# An antibody Fv against a bacterial EfeO-type cupredoxin-like domain

The binder covers a surface of strands and loops on a bacterial EfeO-type cupredoxin-like domain-containing protein, where charged side chains lie among glycines and nonpolar residues.

Target sequence: MAGNVIDIAADMGGFDRKTVRVRAGEPVTVRLTSLDNSHHTDGGGRHQWAVEELGVNIVAPPLGSSYRTFTPDKPGTYTFYCDICCGGRANPAMSGKLIVAG

Starting Fv: VH: QVQLQQSGPRLVRPSQTLSLTCAISGDSVSAKGVFWSWIRQSPSRGLEWLGRTFYFDSFYNDYAVSVKSRITVNPDTSRNQFTLQLNSVTPEDTALYYCARHGYDEDEDNVNAFAYWGQGTLVTVSS VL: QSALTQPASVSGSPGQSITISCTGTSSDIGFVTRVNWYQQHPDKAPKVLLYEDDKRASGVSSRFSGSKSGNTASLTISGLQAEDQADYHCSSRALGGGYVFGGGTKLTVL

Here is the predicted structure of the unmutated complex.
């Protein structure tokens, strides 16, 4: 994995962090971990970390992790979300802020 | 401000069902991003999470493995409350029972911490 | 048996610092899960002190700090005061197993 590694976890309760802070022009790796097992009825224990404006989409398997390295170029505040389960991005527990500092 | 008020019997005989109610004010049992839990406390086991109910498009439940075969947590939107039913109790279920809330809080970003608790109900399981 | 292990008791004098440890398996505490700490005075419900390992809840004194390394989390209370005498609990969202708590630590201020 390259760059600064940021761990974030999710279950049906939502993300364990509501804000992720990174710097424009620097590579970052986001590693998403699902805390739910595969017997979970909504979403099958999978969770997602997605930022639509940056084309980032991470899907973690039940009790497992997945990651993606990306370099955000433009400063700003972006929404990250999980739409796989649990009411999706309309659920405030399933969304948060990615803050890209200049 | 969110407040949780508990009620229910304090003495239950072995093999019967323990039933407790947690009434909610200042929030809705069906509020999205919010989770309603039962937690118990005993001298021998300390704090022990039992299960939760929560709503997104319907109500869902998660239960601790240790009690999963005996527990039901039921939301009641008309009375804005949720209940604990624990079947087939033994003296080992004697504990101080709490209801608690966690989830998104506009003032704090602590979605996994139990910030609101009921007053506690000491339930004794004895003949 | 609590999933997380804490010392049963610790003590300190006013003005000193003390540290309470919380240890578990990698799936209970050491994986990417976050640790919360609660203070509980007698006959009261627990109150959130720290969340996400080291972040203070609103209104909590900067005398309380936290850390986590590997499978062990720590709560440090500096400048110990009489009102800090209470029980302290750690908790975590366990991988696949709901929420887990430590057995609790009784802090005595002498």
């Amino acid at each position: 994995m390259a760059g600064n590694v940021i761990d974030i976890a999710a279950d049906m309760g939502g993300f364990d962090r509501k804000t992720v802070r990174v710097r424009a022009g620097e590579p970052v790796t986001v590693r998403l971990t699902s805390l739910d097992n595969s017997h979970h009825t909504d979403g099958g224990g999978r969770h997602q970390w997605a930022v639509e404006e940056l084309g980032v989409n991470i899907v973690a398997p039940p009790l497992g992790s997945s990651y993606r390295t990306f370099t955000p170029d433009k400063p700003g505040t972006y929404t990250f979300y999980c739409d796989i389960c649990c009411g999706g991005r309309a659920n405030p527990a399933m969304s948060g802020k990615l803050i890209v500092a200049g | 401000q969110v407040q949780l008020q508990q009620s229910g019997p304090r003495l239950v005989r072995p093999s019967q069902t323990l039933s407790l109610t947690c009434a909610i004010s200042g929030d809705s049992v069906s509020a999205k991003g919010v989770f309603w839990s039962w937690i118990r406390q005993s001298p021998s086991r300390g704090l022990e999470w039992l299960g939760r109910t929560f709503y997104f498009d319907s109500f869902y439940n998660d239960y601790a493995v240790s009690v999963k075969s005996r527990i039901t947590v039921n939301p009641d939107t008309s009375r804005n409350q949720f209940t604990l039913q624990l079947n087939s109790v033994t003296p080992e279920d004697t504990a101080l029972y709490y209801c608690a809330r966690h989830g998104y809080d506009e003032d704090e970003d602590n979605v996994n911490a139990f910030a609101y608790w009921g007053q506690g109900t000491l339930v004794t399981v004895s003949s | 048996q609590s999933a997380l292990t804490q010392p049963a008791s610790v003590s300190g004098s006013p003005g000193q610092s003390i540290t309470i440890s919380c240890t578990g398996t990698s799936s209970d505490i050491g994986f990417v899960t976050r640790v919360n700490w609660y203070q509980q005075h007698p006959d009261k419900a627990p109150k959130v002190l720290l969340y996400e390992d080291d972040k203070r809840a609103s209104g909590v004194s900067s005398r309380f700090s936290g850390s986590k390394s590997g499978n062990t989390a720590s709560l440090t209370i500096s400048g110990l005061q009489a009102e800090d005498q209470a029980d302290y609990h750690c908790s975590s969202r366990a991988l696949g197993g709901g929420y887990v708590f430590g057995g609790g630590t009784k802090l005595t201020v002498l």

All structures and outcomes here are computed predictions, not measurements. Numbering is sequential along each chain. Each mutant is made from the current lead, initially the starting Fv, and compared with it.

## CDR-H2, CDR-H3 and CDR-L3

Heavy-chain F56 rests on target M12 and C86, while heavy-chain D109 grazes target K18 and T19. What is the binding consequence of F56->L + D109->S?

Prediction: Reduced binding. No reliable pose emerges. Losing the aromatic ring may cost packing, but the two mutations cannot be separated.

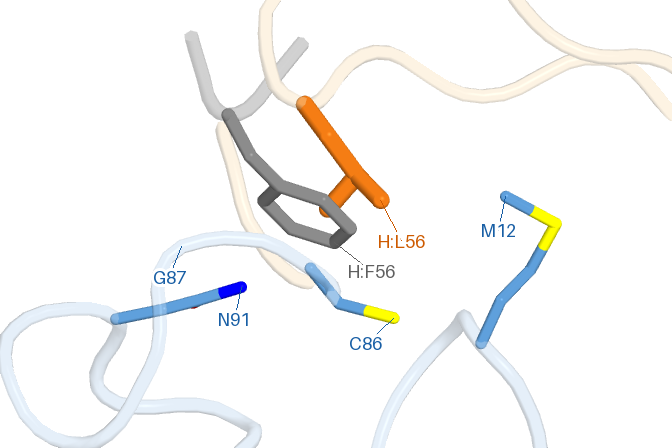
Heavy-chain F56->L is shown with the old side chain gray, the new one orange, and target M12, C86, G87 and N91 blue. These views use one predicted model apiece and draw its polar contacts as dashes; the description keeps to bonds found in a majority of the models.

Light-chain G96 shares a backbone hydrogen bond with target L35. How would G96->V change engagement?

Prediction: It leaves engagement about unchanged, and glycine stays. Valine lies against target L63, perhaps offsetting the lost bond with nonpolar contact.

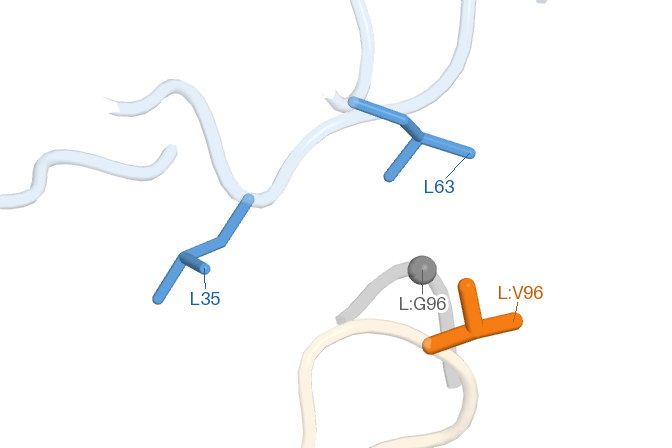
Light-chain G96->V is shown with target L35 and L63.

Heavy-chain Y60 leans on target M12. Is Y60->F better, worse or the same for binding?

Prediction: Worse. The pose is uncertain. Only the hydroxyl is removed, suggesting a polar role that the M12 contact does not explain.

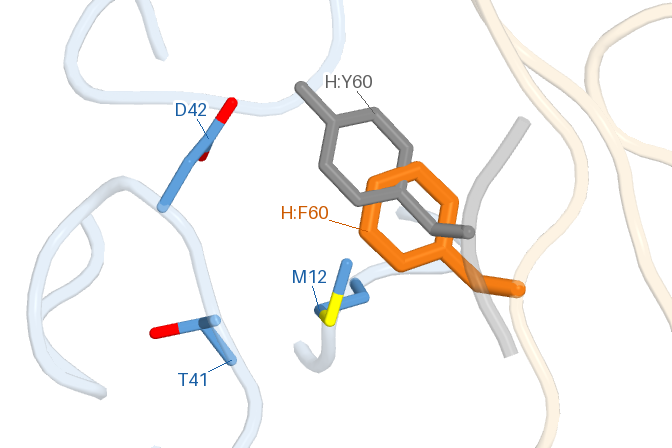
Heavy-chain Y60->F is shown with target M12, T41 and D42.

## CDR-H1 and the surrounding loops

Heavy-chain K32 skims target N91 and P92. Light-chain R93 touches target L35 and forms a salt bridge with target D11. What is the net effect of K32->Y + R93->D?

Prediction: A large net loss in binding. The complex cannot be placed reliably. Aspartate probably repels D11, though the bulky tyrosine may contribute.

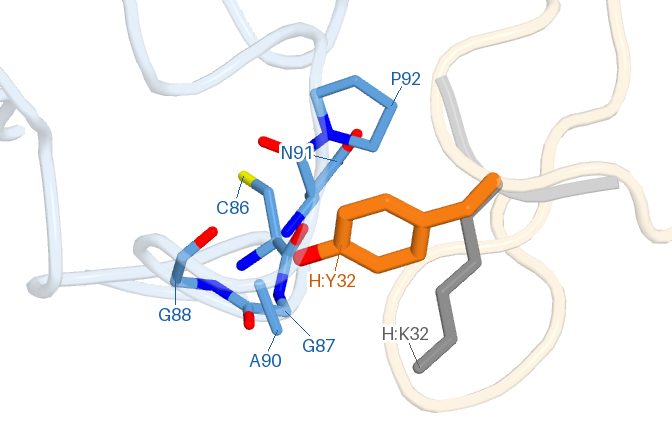
Heavy-chain K32->Y is overlaid on the earlier pose, with target A90, N91 and P92.

Heavy-chain G33 hydrogen-bonds through its backbone to target N91. What does G33->Y mean for binding?

Prediction: Greatly reduced binding. There is no dependable pose. A large ring may crowd the target loop or distort a backbone shape that glycine permits.

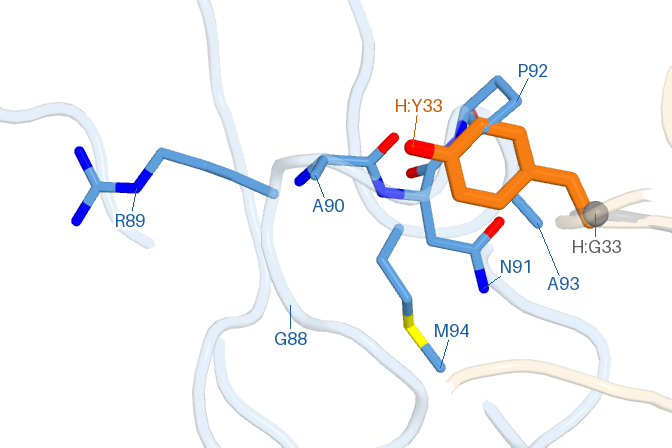
Heavy-chain G33->Y is overlaid on the earlier pose, with target G88 through M94.

Heavy-chain F56, in CDR-H2, covers target M12 and C86. How would F56->M alter engagement?

Prediction: It weakens engagement. The new contacts are uncertain. Methionine is nonpolar too, but its flexible chain probably substitutes poorly for a flat, rigid ring.

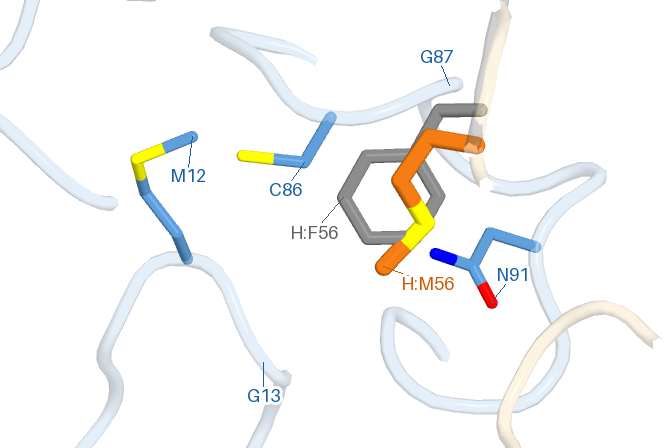
Heavy-chain F56->M is shown with target M12, C86 and N91.

## CDR-H3 beside target K18

Heavy-chain Y104 lies against target K18 and P92. Does Y104->V bind better, worse or the same?

Prediction: About the same, so tyrosine stays. Valine keeps only the K18 contact, and light-chain R34 loses its salt bridge to target D16. Neither ring nor bridge appears essential here.

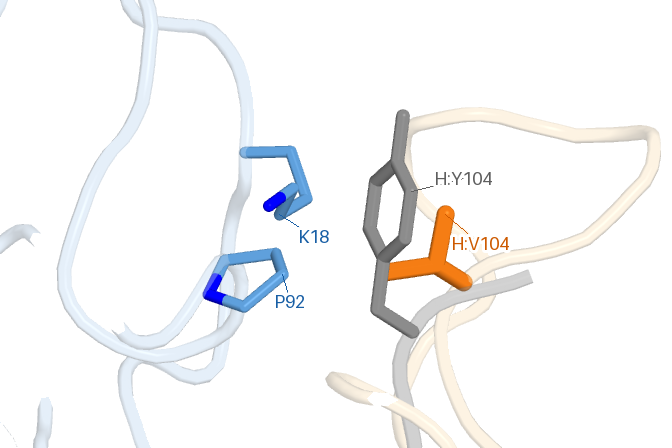
Heavy-chain Y104->V is shown with target K18 and P92.

Heavy-chain V111 also touches target K18. What is the net effect of V111->A?

Prediction: A large net loss in binding. No trustworthy pose results. Valine's branches may fill space beside the lysine or brace CDR-H3 in a way alanine cannot.

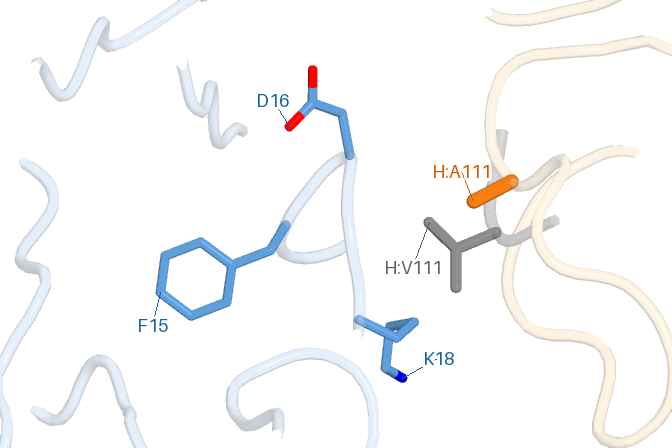
Heavy-chain V111->A is shown with target F15, D16 and K18.

## CDR-H1, CDR-L2 and CDR-H2

Heavy-chain K32 scarcely reaches target N91 and P92, and light-chain E52 rests on target R17. What is the binding consequence of K32->I + E52->Q?

Prediction: Enhanced binding, and this mutant becomes the current lead. Isoleucine meets P92, while glutamine hydrogen-bonds to the backbone of target D16. Heavy-chain Y104 trades P92 for target A93 and bonds to the backbone of target F15, and heavy-chain F54 reaches target G13. Nonpolar packing and new hydrogen bonds may both help, but neither mutation is tested alone.

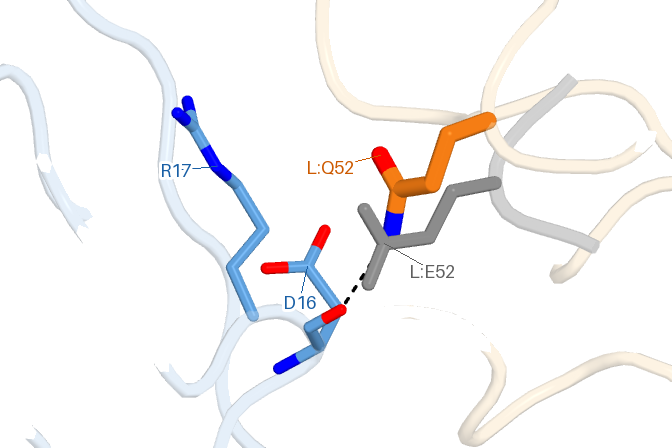
Light-chain E52->Q is shown with target D16 and R17.

Heavy-chain F54 now covers target M12 and G13. How would F54->V change engagement?

Prediction: It greatly weakens engagement. Valine hardly reaches M12, nearby contacts rearrange, and heavy-chain R52 loses its salt bridge to target D11. The ring probably helps seat the whole loop.

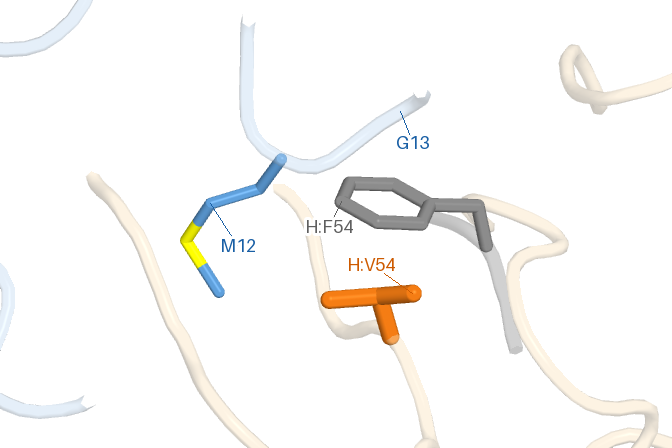
Heavy-chain F54->V is shown with target M12 and G13.

Over the same target residues, M12 and G13, is heavy-chain F54->W better, worse or the same?

Prediction: Better, and tryptophan joins the current lead. It keeps both contacts, while heavy-chain F56 leaves target C86 and gains A90 and N91. The broader ring may cover the methionine and the exposed glycine backbone more fully.

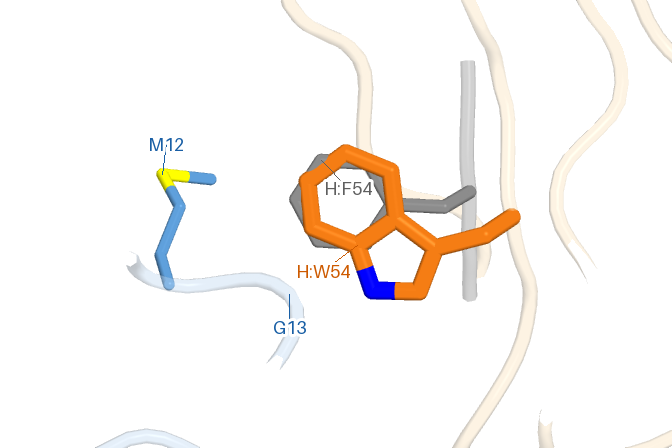
Heavy-chain F54->W is shown with target M12 and G13.

## Around target D7, D11 and D16

Light-chain R34 hydrogen-bonds to the backbone of target D7 and sits near the like charge of target R17. Light-chain Q52 bonds to the backbone of target D16. What is the net effect of R34->S + Q52->E?

Prediction: Essentially no net effect, and neither mutation is kept. The pose shifts: serine bonds to D16, glutamate bonds to the backbone of target K18, and light-chain D53 forms a salt bridge with R17. Heavy-chain W54 and Y104 lose some packing, possibly cancelling those gains.

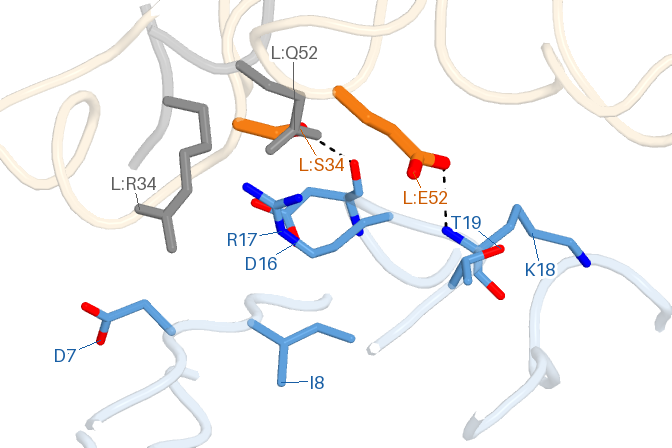
Light-chain R34->S + Q52->E is shown with target D7, D16, R17 and K18.

Heavy-chain R52 forms a salt bridge with target D11, and light-chain R34 bonds to target D7. What does R52->E + R34->K mean for binding?

Prediction: Greatly reduced binding. Glutamate finds no stable partner, and lysine only brushes target D7 and D16. Reversing the charge beside D11 is the likelier cause, though the mutations come together.

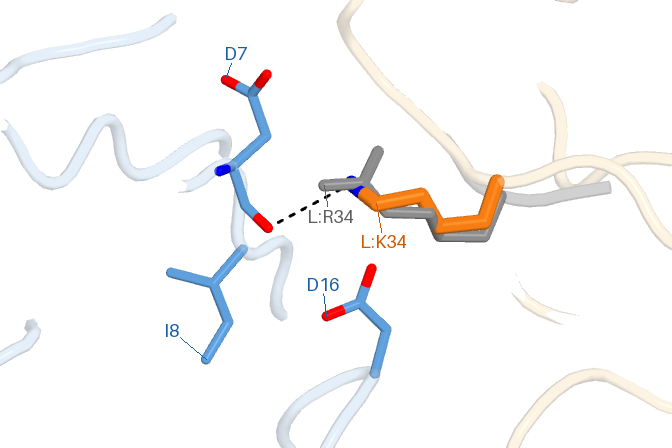
Light-chain R34->K is shown with target D7, I8 and D16.

Light-chain R34 contacts target D7 and lies near target R17. How would R34->S alone change engagement?

Prediction: It leaves engagement about unchanged, and arginine stays. Serine makes no lasting contact, and light-chain Q52 loses its bond to target D16. These contacts may matter little, or relief of repulsion from R17 may compensate.

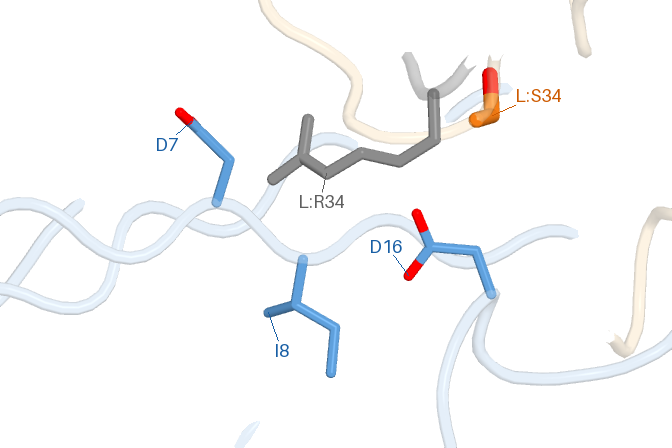
Light-chain R34->S is shown with target D7, I8 and D16.

Heavy-chain R52 pairs with the negative charge of target D11. Is R52->Y better, worse or the same?

Prediction: Far worse. The mutant has no reliable pose. Tyrosine cannot form the salt bridge, suggesting that losing the positive charge is costly even without reversing it.

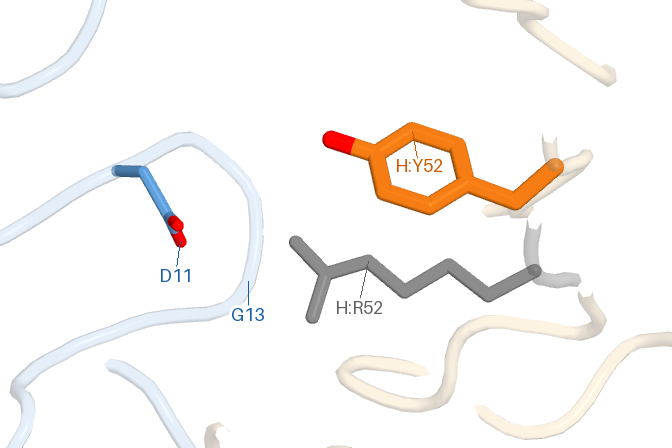
Heavy-chain R52->Y is shown with target D11 and G13.

## CDR-H3 and CDR-H2 against the target loops

In the current lead, heavy-chain D109 hydrogen-bonds to the backbone of target K18 and T19. What is the net effect of D109->Q?

Prediction: A net gain in binding, and glutamine is carried forward. It forms a backbone-to-backbone bond with K18, and light-chain R34 regains its salt bridge to target D16. A neutral side chain may let the loop settle more favorably.

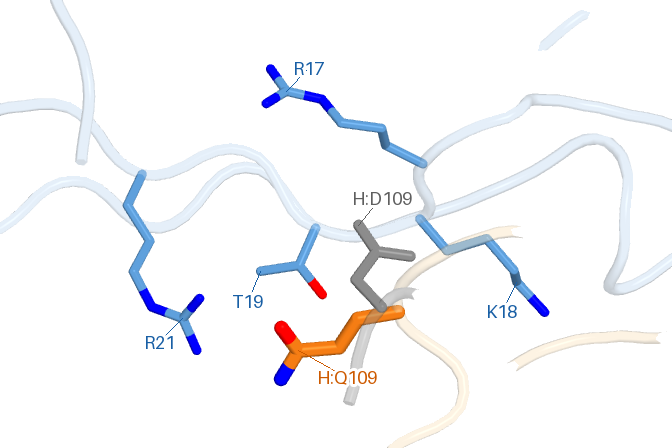
Heavy-chain D109->Q is shown with target R17, K18, T19 and R21.

Heavy-chain W54 lies over target M12 and G13. What is the binding consequence of W54->F?

Prediction: Greatly reduced binding. Phenylalanine touches both residues, while heavy-chain F56 regains target C86 and loses target P92. This fits a preference for the larger ring, although the contacts do not explain the size of the loss.

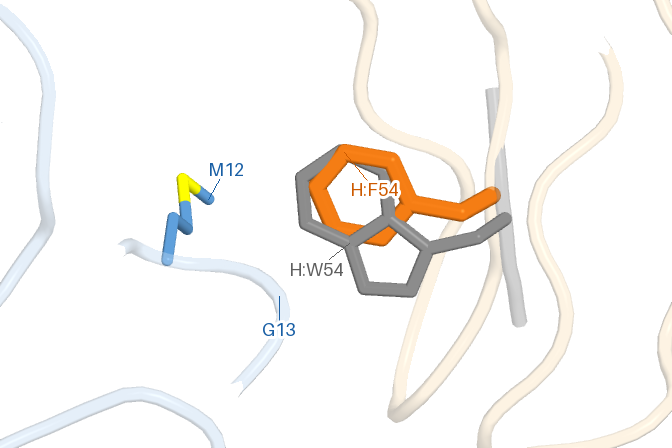
Heavy-chain W54->F is shown with target M12 and G13.

Heavy-chain F56 now nestles against target G87, A90, N91 and P92. How would F56->Y change engagement?

Prediction: It weakens engagement. Tyrosine keeps those partners, while light-chain F31 loses touch with target D7. Burying the hydroxyl may be costly, but the contacts give no clear reason.

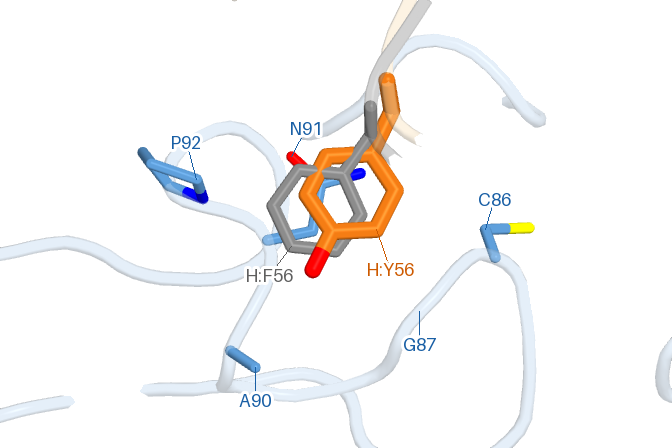
Heavy-chain F56->Y is shown with target G87, A90, N91 and P92.

## The whole interface

The best design carries heavy-chain K32->I + F54->W + D109->Q and light-chain E52->Q, and is predicted to bind far better than the start.

Its sequence: VH: QVQLQQSGPRLVRPSQTLSLTCAISGDSVSAIGVFWSWIRQSPSRGLEWLGRTWYFDSFYNDYAVSVKSRITVNPDTSRNQFTLQLNSVTPEDTALYYCARHGYDEDEQNVNAFAYWGQGTLVTVSS VL: QSALTQPASVSGSPGQSITISCTGTSSDIGFVTRVNWYQQHPDKAPKVLLYQDDKRASGVSSRFSGSKSGNTASLTISGLQAEDQADYHCSSRALGGGYVFGGGTKLTVL

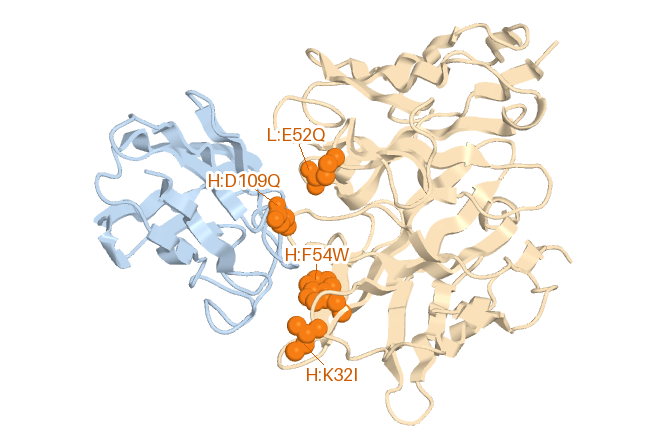
The final complex is shown with the target pale blue, the binder pale orange, and side chains that differ from the start as orange spheres.

The predictions favor positive charge around target D11, supplied by heavy-chain R52 and probably light-chain R93. On the heavy chain, they favor tryptophan at 54 over target M12 and G13, phenylalanine at 56 against the target loop around N91, and tyrosine at 60, along with glycine at 33, glutamine at 109 and valine at 111. Heavy-chain I32 and light-chain Q52 are supported only as a pair.

Heavy-chain 104 and light-chain 34 and 96 tolerate the single mutations tried. The predictions argue against placing acids beside target D11 and, on the heavy chain, against shrinking 54 or 111, crowding 33, removing the hydroxyl at 60 or adding one at 56.